# Recognition of a RelE Family Toxin by a Minibinder

A helical tyrosine, flanked by arginines and a lysine, marked the binding site on the target, a RelE family toxin from a type II toxin-antitoxin system of Alphaproteobacteria. Its partner was a 94-residue minibinder. All structures and effects on binding here are a prediction model's presumably reasonable guesses, not measurements.

Target sequence: MQTIEVVISPAAERDLRKLNPRALKAVAKAIDQLEQNLRPRGVEKIQGHPGFYRIRAGDFRVIYYPMTGDRIAVLVVADRKDAYRGVGNLDERLRSVG

Starting binder: MSELERRLRRVKRRAGGDFPTFAVAAERAGLSPEEAVEIFEEVAERDGSVEHNNFIELLIRRGVIKSEDEFYDLLDDENAPPSKLLKILEAIEQ

Structure prediction before any mutation:
Amino acid sequence: MQTIEVVISPAAERDLRKLNPRALKAVAKAIDQLEQNLRPRGVEKIQGHPGFYRIRAGDFRVIYYPMTGDRIAVLVVADRKDAYRGVGNLDERLRSVG
Amino acid sequence: MSELERRLRRVKRRAGGDFPTFAVAAERAGLSPEEAVEIFEEVAERDGSVEHNNFIELLIRRGVIKSEDEFYDLLDDENAPPSKLLKILEAIEQ
Repeated sequence: MQTIEVVISPAAERDLRKLNPRALKAVAKAIDQLEQNLRPRGVEKIQGHPGFYRIRAGDFRVIYYPMTGDRIAVLVVADRKDAYRGVGNLDERLRSVG
Repeated sequence: MSELERRLRRVKRRAGGDFPTFAVAAERAGLSPEEAVEIFEEVAERDGSVEHNNFIELLIRRGVIKSEDEFYDLLDDENAPPSKLLKILEAIEQ
């Protein structure tokens, strides 16, 4: 069994703090699935942004990027509308993870 | 370079990092690559830039989509084919 380290970007940390308890629970469950499988069933590639993926967590979306060394960067946690509006800044968000 | 490619390069400069989203939505809504570029050009000329709100508004006004919700439904379509406009843009950036 492979252990995947999840790194939460500063922007995604702020996103998580805004969630009500039900939304946070759904998002946490989705992130836990990523720790077990970099590409779980239902994952979507983000068109025009190679290497970036989106998964569903109830009414929310989690955008992430698999990195070297069995790590992933969680970059966006937002409802559907806000998640799509945020894709233009994905490269900047990834760079903030270091 | 084709005329479509030249027009696409020009409008892309006014759309920033959200352009892939707009290209995908337009094609999934049934627009040809040429029709999509015409709408991008119209929004850019009218408003100076192509952004989520003004692009969605024009798509609704032209009857291409019925609502903002439809725009995001189209983006959620896991089974849609790859965007032809994005392929052209990727070839350009090589």

That tyrosine, Y84, initially lay against binder residues Y72, L75 and D76, while the binder's E68, D73 and D76 formed salt bridges with nearby basic side chains. Each mutant was made by swapping residues in the best design so far.

## 1. G17→N + D18→V

The binder's loop residue G17 grazed target H49 and G88, while D18, in helix 2, hydrogen-bonded to the G88 backbone. The swaps left the predicted hold on the target about as it was, and the starting design was retained. N17 took over the bond to G88 and V18 made no lasting contact, so gain and loss may have cancelled.

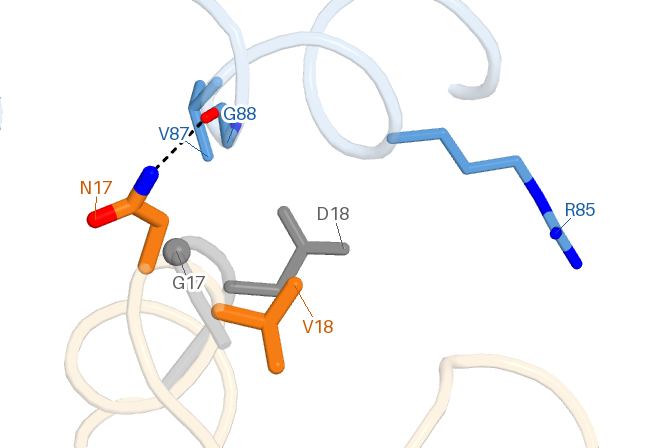
G17→N + D18→V near target R85, V87 and G88, with old side chains gray, new ones orange and target residues blue. In every panel, a dashed line is a polar contact in that particular model; a bond that most other predictions lack is treated as absent in the text.

## 2. D18→N

Here D18, with its bond to the target's G88 backbone, was changed alone. When D18→N was introduced, predicted binding improved greatly, and the mutant became the best design so far. N18 only brushed target R85 and G88, but binder D76 gained a salt bridge to target R56, and binder S83 a backbone hydrogen bond to target Q47. Removing the charge may have let the binder settle better, although mutant 1 also removed it without benefit.

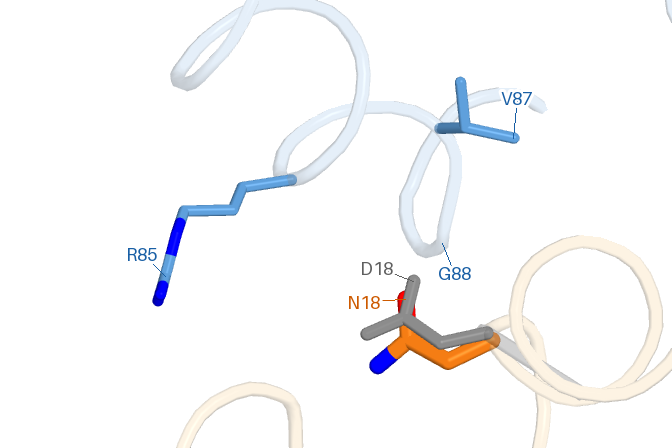
D18→N beside target R85, V87 and G88.

## 3. G17→E

G17 lay in glancing contact with target H49, V87 and G88. By the model's reckoning, the glutamate mutant was a weaker binder than the best design so far, and it was dropped. E17 made a backbone hydrogen bond to H49 and rested against G88 and target D91, whose like charge probably repelled it.

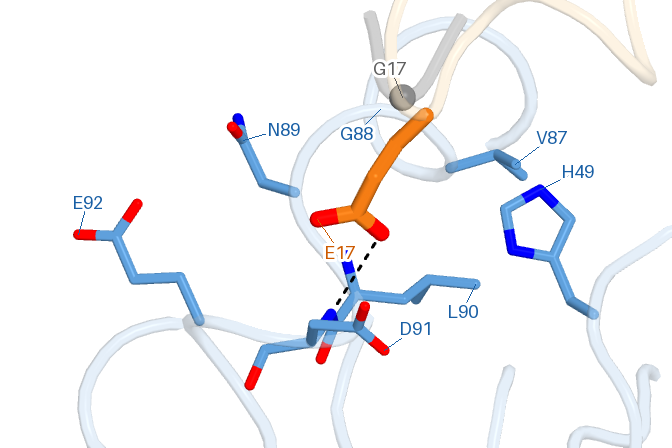
G17→E with target H49, G88 and D91.

## 4. P20→A + H52→F

P20, in helix 2, rested on target G48 and H49, and H52, in helix 4, on target R85. Modelled engagement of the target intensified, and both swaps were carried forward. A20 made only light contact, whereas F52 reached target Y84 as well as R85. A nonpolar ring plausibly suited that pair, but neither swap was tested alone.

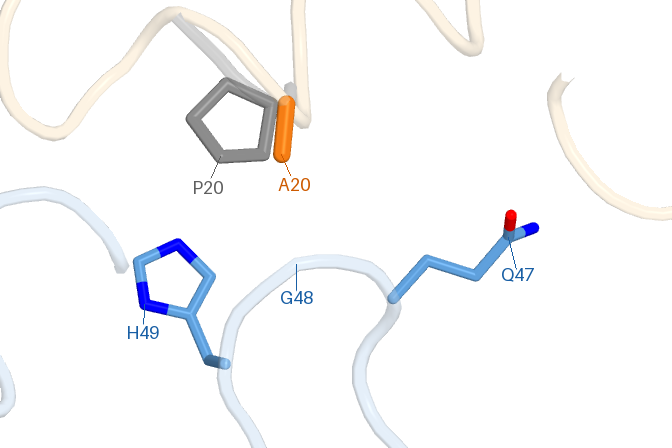
P20→A beside target Q47, G48 and H49.

## 5. E78→P

The loop residue E78 formed a salt bridge with target R56 but also pressed against the like-charged target E44. Once E78→P was made, the computed interaction was essentially preserved, and the swap was not adopted. Proline just skimmed E44, perhaps shedding an attraction and a repulsion of similar weight.

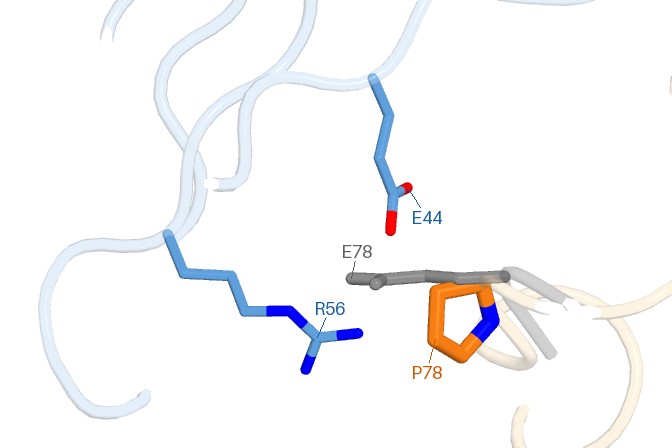
E78→P with target E44 and R56.

## 6. Y72→R + D76→H

In helix 5, Y72 lay across target R80, K81 and Y84 and hydrogen-bonded to R85, while D76 paired with target R56, R61 and R80 and bonded to Y84. The swaps left the predicted hold far looser and were discarded. The model could not place the binder reliably. Adding a positive charge and removing a negative one probably clashed with this basic surface, though the two effects could not be separated.

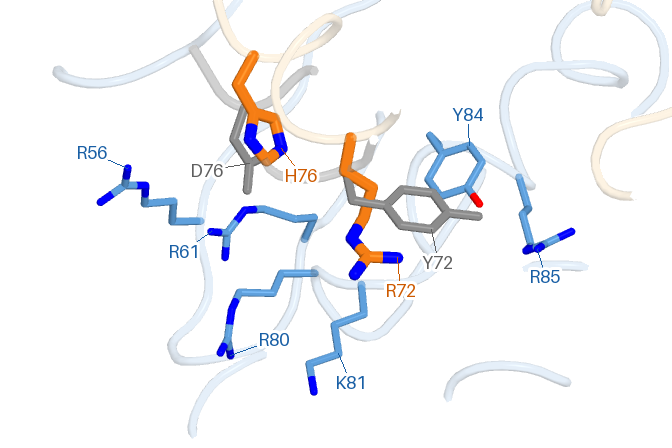
Y72→R + D76→H with target R56, R61, R80 and Y84.

## 7. F52→M + D69→Q

F52 sat against target Y84 and R85, while D69, in helix 5, scarcely reached target R80. When both were replaced, predicted binding was severely weakened, and the mutant was set aside. No dependable binding arrangement emerged. Loss of the ring, the acid or both could have been responsible.

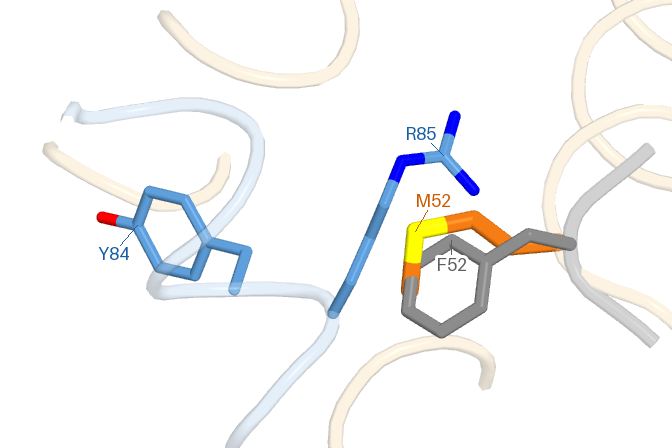
F52→M with target Y84 and R85.

## 8. G17→R + S83→R

These loop residues made backbone hydrogen bonds, G17 to target H49 and S83 to target Q47. The model judged the mutant a much weaker binder, and neither swap was kept. R17 touched target G88 and bonded to N89, but R83 found no steady partner. Binder N18 also lost a bond to the G88 backbone that it had acquired in the best design so far. The bulky arginines may have shifted the fit.

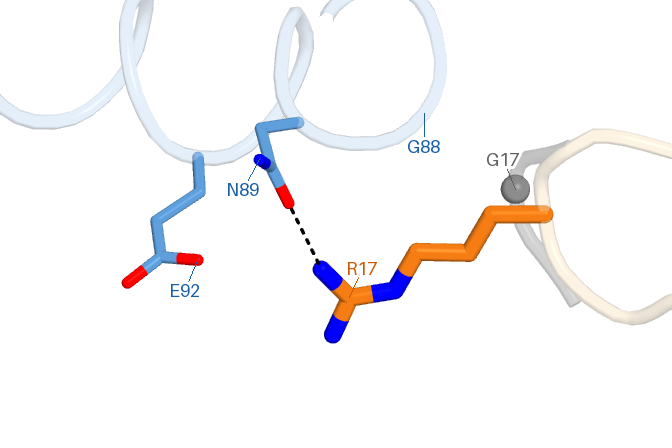
G17→R near target G88, N89 and E92.

## 9. F52→L

The ring of F52 spanned target Y84 and R85. With leucine there, computed engagement waned sharply, so phenylalanine stayed. L52 touched only R85, and binder N18 lost its bond to target G88. Hydrophobicity alone was apparently insufficient without the reach of a flat ring.

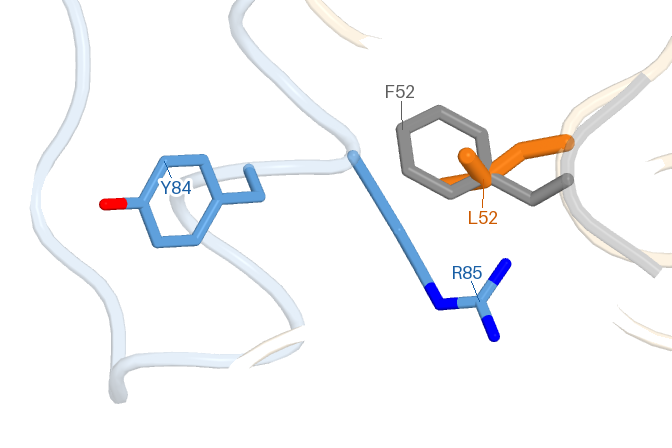
F52→L with target Y84 and R85.

## 10. F52→Y

This swap added a hydroxyl to the ring lying against target Y84 and R85. Once it was made, the predicted interaction was undermined, and F52 was retained. Y52 still met R85 but traded packing against Y84 for a hydrogen bond to its backbone, and binder N18 again let go of target G88. The new bond seemingly did not repay those losses.

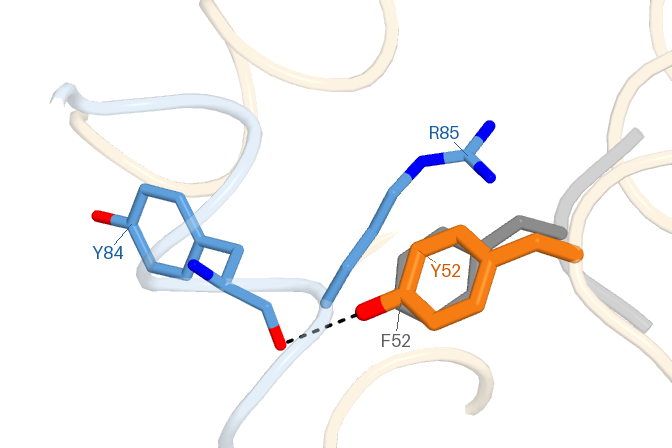
F52→Y with target Y84 and R85.

## 11. R28→L + F52→E

R28, in helix 2, grazed target Q47, while F52 covered target Y84 and R85. The swaps left the modelled hold much looser and were rejected. L28 made no stable contact, and E52 formed a salt bridge with R85. Despite other new contacts, binder G17, N18 and N53 lost their hydrogen bonds to the target. Charge pairing probably could not replace aromatic packing, though R28→L may have contributed.

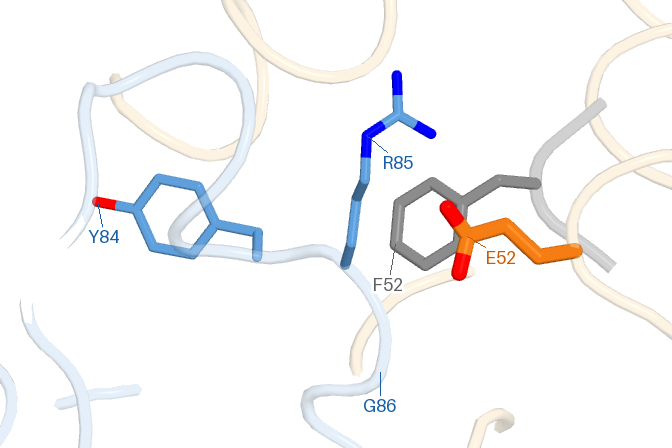
F52→E with target Y84, R85 and G86.

## 12. L86→V

L86, in helix 6, leaned on target Q47. When valine was introduced, predicted binding improved, giving a new best design so far. V86 leaned on the same residue, so the contacts did not explain the gain.

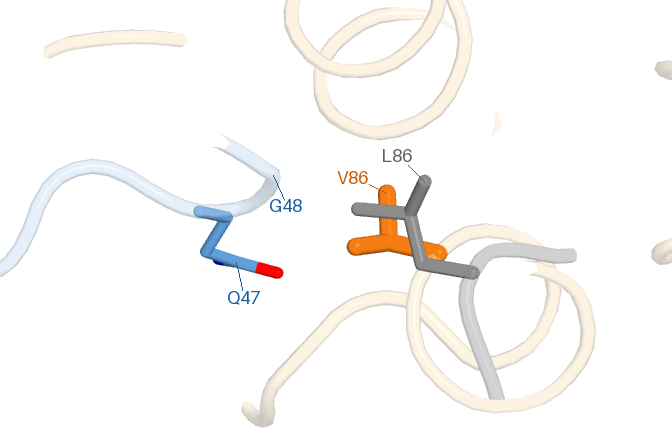
L86→V beside target Q47 and G48.

## 13. F52→Y + P82→L

F52 still lay against target Y84 and R85, and the loop residue P82 brushed target Q47. By the model's reckoning, this mutant bound far more weakly, and it was dropped. L82 settled against Q47, while Y52 behaved as in mutant 10 and binder N18 again lost its bond. The steeper decline suggested an added cost from replacing proline, although the parent design also differed.

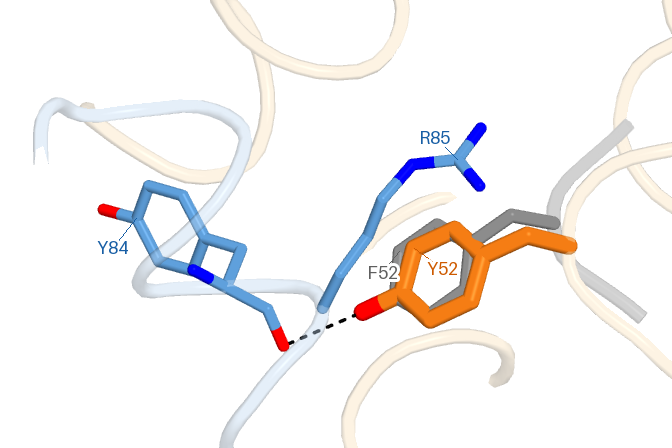
F52→Y beside target Y84 and R85.

## 14. V11→A + F40→L

Neither V11, in helix 1, nor F40, in helix 3, touched the target consistently. Predicted engagement persisted almost unchanged, and the swaps were not carried forward. The smaller replacements also stayed clear of the interface, which probably explained the indifference.

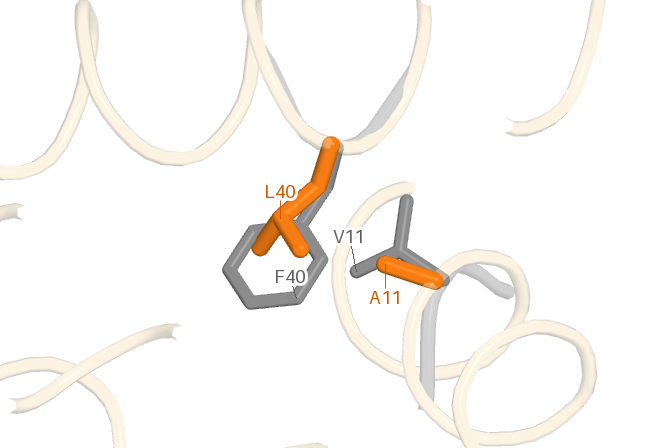
V11→A + F40→L, with no target residue near enough to be drawn.

## 15. V24→N

V24, in helix 2, rested against target Q47. Once V24→N was made, the computed interaction was badly undermined, and valine stayed. N24 hydrogen-bonded to Q47, but this presumably failed to offset the lost nonpolar packing and the cost of stripping water from an amide.

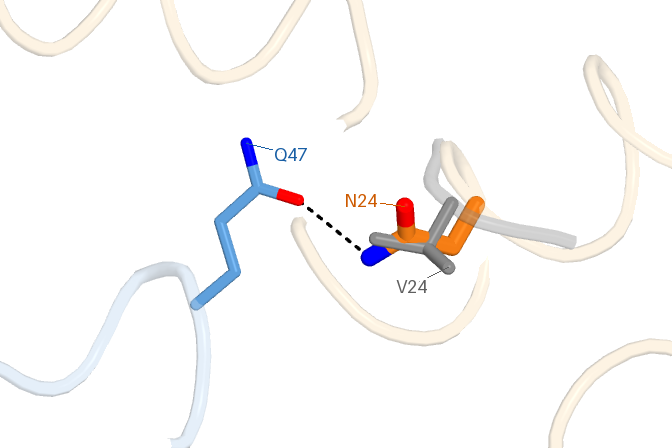
V24→N beside target Q47.

## 16. Y72→K

Y72 lay along target R80, K81 and Y84 and bonded to R85. Lysine left the predicted hold far looser and was rejected. The binder had no reliable placement, plausibly because a broad ring had given way to a positive charge among basic target residues.

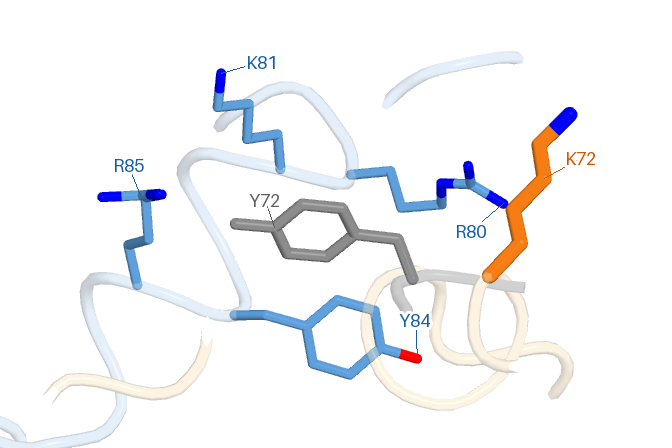
Y72→K laid onto the earlier design's pose, with target R80, K81, Y84 and R85.

## What the target favored

The best design overall was mutant 12, carrying D18→N + P20→A + H52→F + L86→V. It was predicted to bind far better than the start, with a confidently modelled interface.

Final binder: MSELERRLRRVKRRAGGNFATFAVAAERAGLSPEEAVEIFEEVAERDGSVEFNNFIELLIRRGVIKSEDEFYDLLDDENAPPSKLVKILEAIEQ

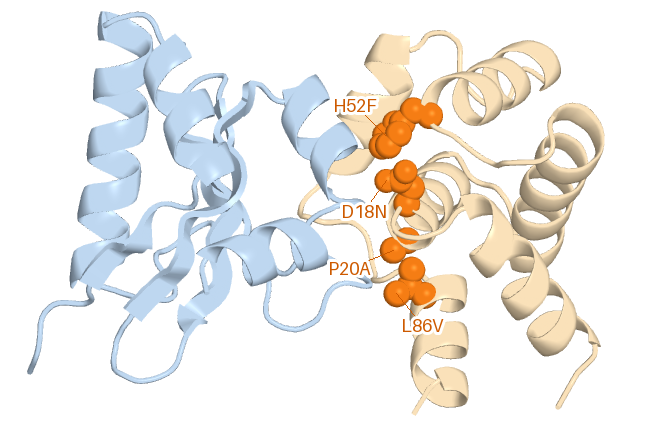
The final complex, with the target pale blue, the binder pale orange and side chains that differ from the start as orange spheres.

The predictions favored aromatic rings around target Y84 and R85, supplied by binder F52 and Y72. At position 52, phenylalanine outperformed both leucine and tyrosine. Around these rings, the binder acids E68, D73 and D76 answered the target's R56, R61, R80, K81 and R85, although none was tested alone.

Toward target Q47, the predictions favored compact nonpolar side chains, with valine at binder positions 24 and 86. Near target H49 and G88, they favored glycine at binder position 17 followed by a neutral asparagine.

The changes to avoid were positive charge facing the basic patch, an acid beside target D91, and polar replacements for well-packed nonpolar side chains. At binder positions 24 and 52, a new hydrogen bond or salt bridge accompanied weaker predicted binding whenever it came at the expense of packing.